Engineer: A glutamate sits on a loop of our target, a DUF4430 domain-containing protein from Enterococcus, beside strands bearing aromatics and methionine. The binder is a nanobody.

Target sequence: MKKKWLIAVSSLIMGGVLSACSTGNDKQMADTSQAGTTTTSEAQKLLVTIEIKEDGKQLVEKNIQVPVGTSVFDALKDSFEIKDDKGFITEIDGKSQDETAGKYWMYTVNGAEATVGAKDYVLNDKDTVVFELSSM

Starting binder: EVQLVESGGGLVQPGGSLRLSCAASGRTYPPSMMGWFRQAPGQEREFVALIISYGGYIDYSDSAKGRFTISRDNAKNTVYLQMNSLKPEDTGVYFCAARTSSYPISTYWGQGTQVTVSS

Here is the predicted structure of the unmutated complex.
Amino acid sequence: MKKKWLIAVSSLIMGGVLSACSTGNDKQMADTSQAGTTTTSEAQKLLVTIEIKEDGKQLVEKNIQVPVGTSVFDALKDSFEIKDDKGFITEIDGKSQDETAGKYWMYTVNGAEATVGAKDYVLNDKDTVVFELSSM
Amino acid sequence: EVQLVESGGGLVQPGGSLRLSCAASGRTYPPSMMGWFRQAPGQEREFVALIISYGGYIDYSDSAKGRFTISRDNAKNTVYLQMNSLKPEDTGVYFCAARTSSYPISTYWGQGTQVTVSS
Repeated sequence: MKKKWLIAVSSLIMGGVLSACSTGNDKQMADTSQAGTTTTSEAQKLLVTIEIKEDGKQLVEKNIQVPVGTSVFDALKDSFEIKDDKGFITEIDGKSQDETAGKYWMYTVNGAEATVGAKDYVLNDKDTVVFELSSM
Repeated sequence: EVQLVESGGGLVQPGGSLRLSCAASGRTYPPSMMGWFRQAPGQEREFVALIISYGGYIDYSDSAKGRFTISRDNAKNTVYLQMNSLKPEDTGVYFCAARTSSYPISTYWGQGTQVTVSS
């Protein structure tokens, strides 16, 4: 099954805990404690594979590094020239959907059917994203 | 495997309305893409409308725009096509179609429902 980004969840939990200290000093010493942790942090990177296919044939495969918190949409946009209609991908590297033929860009992550739009899927380390252009 | 069951076709006068329904079953997750195609005798099957289960993306053929409305009830895994201002050229068999995006990518078709618009 897909793994959620543990770091993102941990950061949210840590922030929640530290907000209970919105007193007792400058403002929120929790940020100071968090700052100590973040001084060792560099941009955390995920290894993600993006595969572009058409009618079952692989056209391109890229292994990329992206920051924690990156969506499928943003990872695709960073690696390919895309067009979208309010977040729905309509073209990748000059290959556009064909409404008359019922040919559209659809995606999976780790082989699983997408249940959210590409802008709403937050990537995990070692995720494999496949965008495929095919007709109905 | 996905099973598609269409209903709602019939005979109607020009200017009339029909509502088609397509219930999808046979998977834990609904198919990502569902839509409607139609076929008149002696013609190739042509696109009418589609809807993506996530993000609300909808597309129509030029002939359907402004007269037909596609909608989806994800809880019932059912897609609807409201057809208004029907014309004789809308006559044909209307097929529901579904396509999965998970591997292997598969396309499924319903049996079709007849729509006849005659003056």

Analyst: That glutamate is E113, numbering each chain sequentially. It meets binder R27, S32, S101 and S102. All structures and binding effects here are computed, and confirming them would take experiments.

Engineer: What do T100I and Y103H, in CDR3, do to affinity?

Analyst: Nothing meaningful; predicted affinity holds steady, so the start remains the incumbent, our best so far. Position 100 grazes target E113 either way. Histidine gives up the tyrosine's hydrogen bonds to target K53 and E132, but new contacts from binder R99 may compensate.

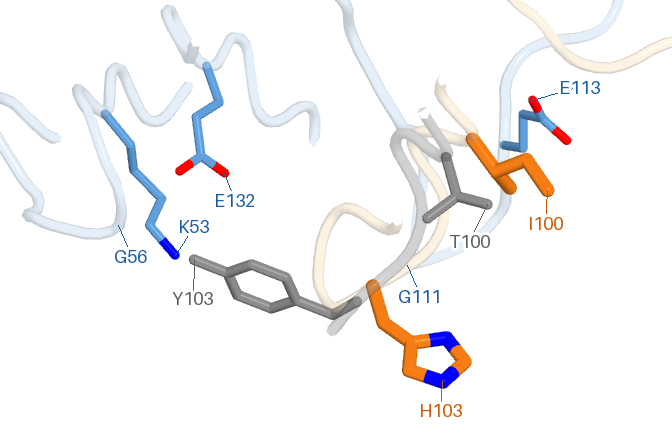
T100I and Y103H near target K53, E113 and E132, with old side chains gray, new ones orange and target residues blue. Dashes in these pictures mark polar contacts in a single prediction; the text goes by what most predictions agree on, which may be fewer bonds.

Engineer: Do S32V in CDR1 and I52Y in CDR2 make a better or worse binder?

Analyst: A worse one, as modelled. Valine lacks serine's hydroxyl and loses that hydrogen bond to target E113, while binder S102 loses its bonds there too. Tyrosine reaches the target's W105 backbone but leaves M106. Either edit could be responsible.

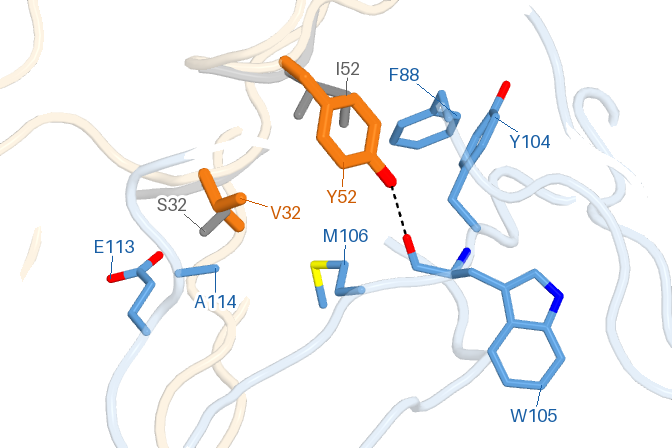
S32V and I52Y near target F88, W105, M106 and E113.

Engineer: Would the mutant with Y29F in CDR1 and G55D in CDR2 bind better or worse than the incumbent?

Analyst: Better, by prediction, and both edits carry forward. Position 29 has no stable target contact before or after. Aspartate lies against target F88 and G117, where glycine made no lasting contact. That suggests a useful fit, though the edits are not separated.

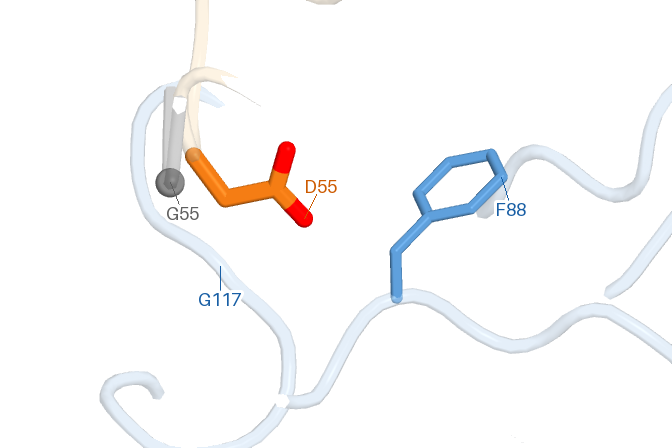
G55D near target F88 and G117, with the old binder laid onto the new pose.

Engineer: True or false: D55T changes binding very little.

Analyst: False; predicted binding deteriorates sharply. Threonine only brushes target F88 and G117, and binder S101 loses its backbone bond to target E113. A branched, neutral side chain may fit this spot less well than aspartate.

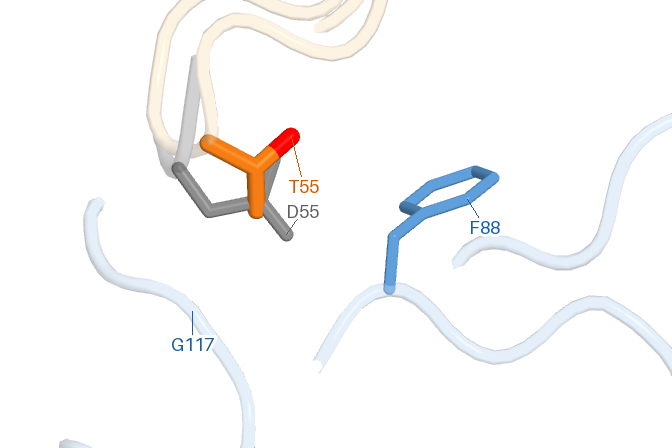
D55T near target F88 and G117.

Engineer: True or false: I52K with Y57W, both in CDR2, would favor binding.

Analyst: False; the pair is predicted to disfavor it strongly. I52 and Y57 both rested on target F88, with Y57 also touching target D85 and hydrogen-bonding to Q97. The mutant cannot be placed reliably, so its contacts are unknown. Added charge and bulk may suit this aromatic patch poorly.

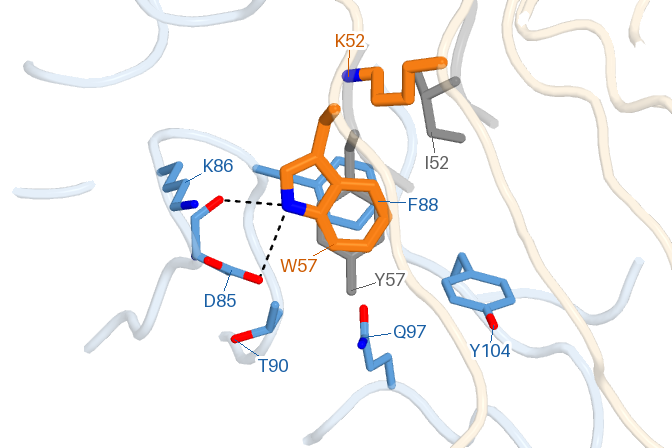
I52K and Y57W near target D85, F88 and Q97.

Engineer: What does R99W, in CDR3, do to affinity?

Analyst: Lowers it, in the prediction. Arginine hydrogen-bonds to target S134 and S135 while lying along M136. Tryptophan touches target Y104 and M136 but makes none of those bonds, so bulk apparently cannot replace arginine's polar tip.

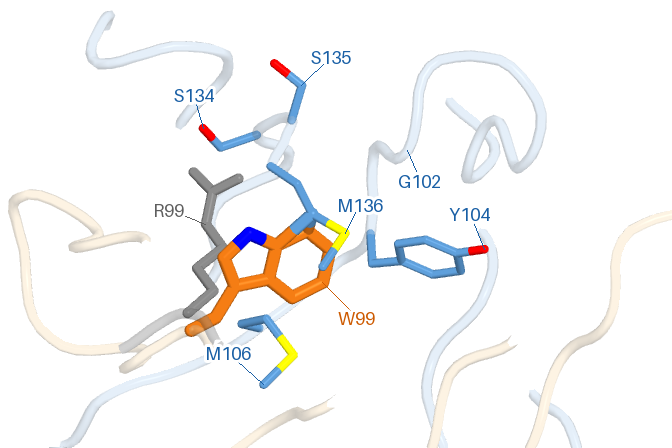
R99W near target Y104, S134, S135 and M136.

Engineer: Is the binder better or worse with T100I and S101K in CDR3?

Analyst: Worse, as computed. Position 100 loses its faint touch on the target. Lysine still contacts target E113 but forms no salt bridge, and it gives up serine's backbone bond there and its contact with target M106. A small residue may seat this loop better, though neither edit appears alone.

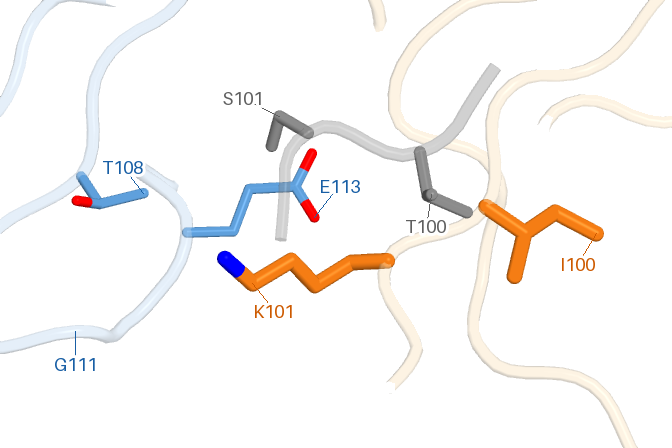
T100I and S101K near target T108, G111 and E113, with the old binder laid onto the new pose.

Engineer: Would Y57M with R99L bind better or worse than the incumbent?

Analyst: The prediction is far worse. Methionine keeps target F88 but loses D85 and the Q97 hydrogen bond. Leucine nestles against target M106 and M136 without bonding to S134 or S135. Both edits remove polar anchors, which plausibly explains the drop.

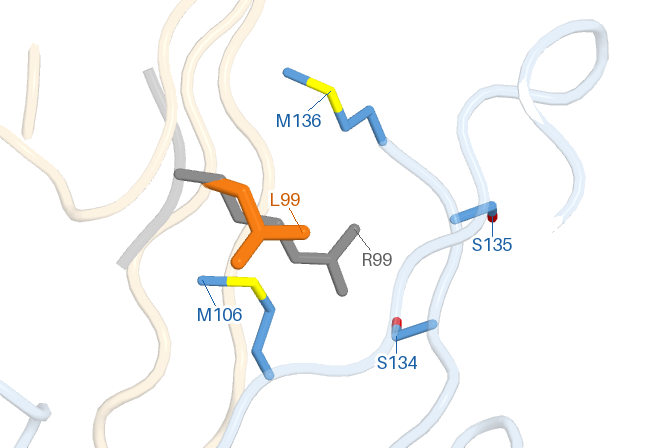
R99L near target M106, S134, S135 and M136.

Engineer: True or false: L50S and I52M, in CDR2, change binding very little.

Analyst: False; modelled binding deteriorates. Serine swaps leucine's nonpolar contact with target Y104 for a hydrogen bond, while methionine touches target F88 as isoleucine did. Binder Y54 also slips off target Y107 and G117. The new bond seems not to repay the lost packing.

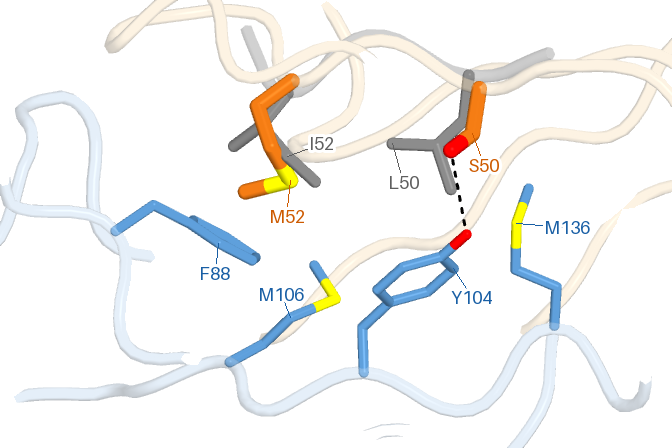
L50S and I52M near target F88, Y104 and M106.

Engineer: True or false: I105L, in CDR3, would favor binding.

Analyst: True, by prediction, and this becomes the incumbent. Isoleucine pressed on target E132, whereas leucine only skims E132 and S134. The benefit may be indirect: binder R99 now reaches target M106, and binder S102 regains a backbone bond to target E113.

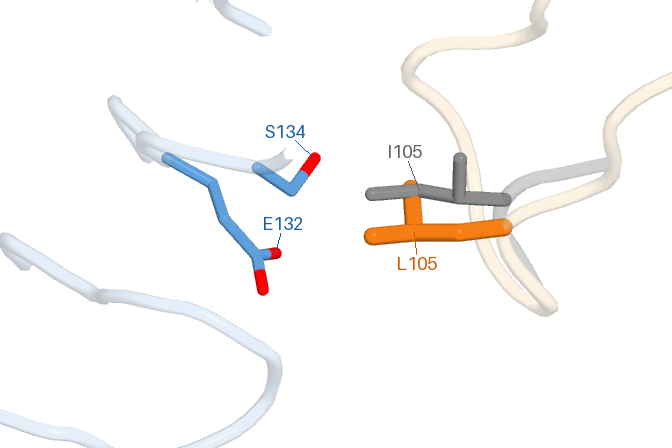
I105L near target E132 and S134.

Engineer: What does L105P do to affinity?

Analyst: Lowers the predicted affinity. Proline also hardly meets the target, but those R99 and S102 gains disappear, and binder Y103 leaves target E132. Its rigid backbone may shift CDR3 unfavorably in this setting.

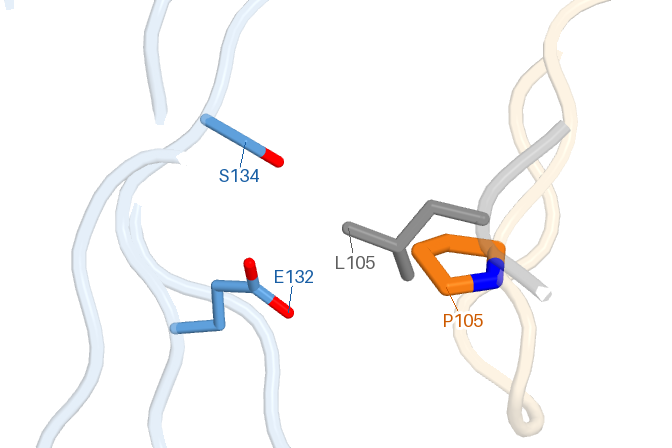
L105P near target E132 and S134.

Engineer: Do R99A and S101L make a better or worse binder?

Analyst: A much worse one, as modelled. Alanine loses arginine's bonds to target S134 and S135 and scarcely reaches M136. Leucine spreads over target M106, Y107 and T108 but drops serine's backbone bond to E113. Extra nonpolar contact again appears a poor trade for hydrogen bonds.

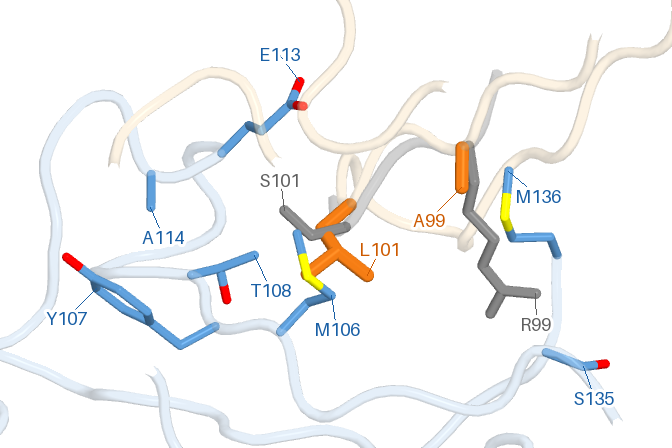
R99A and S101L near target M106, T108, E113 and M136.

Engineer: Would M33A in CDR1, together with L105P, bind better or worse than the incumbent?

Analyst: Better, in the prediction, so both carry forward. Alanine keeps target M106 and M136 but vacates Y104. Binder framework residue F47 now settles on target G102 and Y104, and binder L50 reaches target M136. Proline still just grazes target E132. Since L105P alone fares worse, M33A probably drives the gain, perhaps by making room.

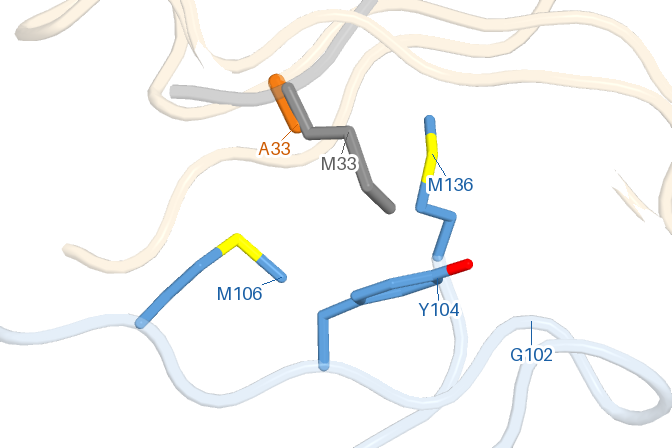
M33A near target G102, Y104, M106 and M136.

Engineer: True or false: S102K, in CDR3, changes binding very little.

Analyst: True, as computed, and the incumbent stays. Lysine loses serine's side-chain bond to target E113 and its contact with A112, but keeps the backbone bond to E113, which may matter more. Its charge yields no salt bridge.

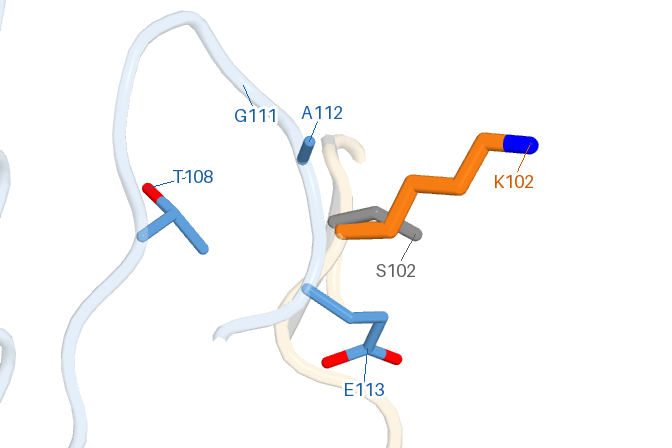
S102K near target A112 and E113.

Engineer: True or false: D55P would favor binding.

Analyst: False; predicted binding falls steeply. Proline keeps target F88 and adds G117, yet binder Y54 loses target Y107 and A114, and binder F47 leaves target Y104. Proline may distort CDR2, costing its neighbors their fit.

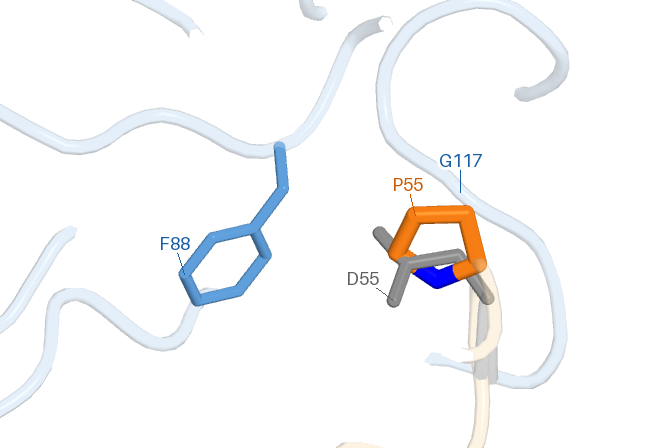
D55P near target F88 and G117.

Engineer: Which design is best overall?

Analyst: The one carrying Y29F, M33A, G55D and I105P relative to the start. It is predicted to bind far better, with a confidently modelled interface.

Final binder: EVQLVESGGGLVQPGGSLRLSCAASGRTFPPSAMGWFRQAPGQEREFVALIISYDGYIDYSDSAKGRFTISRDNAKNTVYLQMNSLKPEDTGVYFCAARTSSYPPSTYWGQGTQVTVSS

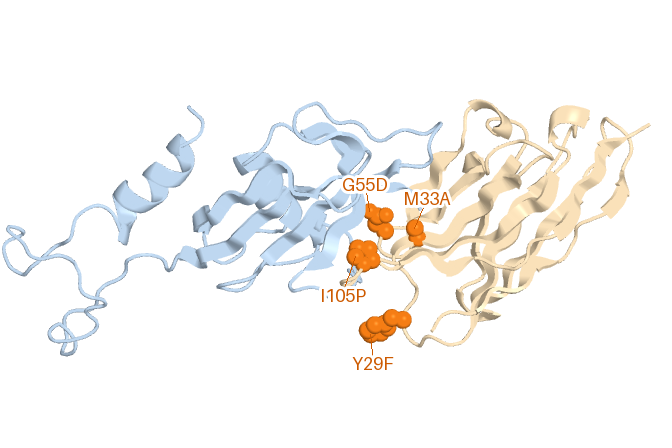
The final complex, with the target pale blue, the binder pale orange and side chains that differ from the start as orange spheres.

Engineer: What does this target want from a binder?

Analyst: The predictions favor nonpolar cover for target F88, Y104, M106 and M136, supplied by binder F37, F47, L50 and I52, with a small alanine at 33. They favor polar anchors around that: binder R99 bonding to target S134, binder Y57 to target Q97, and binder R27, S32, S101 and S102 gathered at target E113. Binder Y54 lies along target A114 to G117, and aspartate is the preferred neighbor at 55.

Binder positions 102 and 103 seem more tolerant, while proline at 105 appears only in a better design alongside A33. The predictions disfavor threonine or proline at 55, nonpolar replacements for R99, and combinations that enlarge S101 or replace I52 or Y57.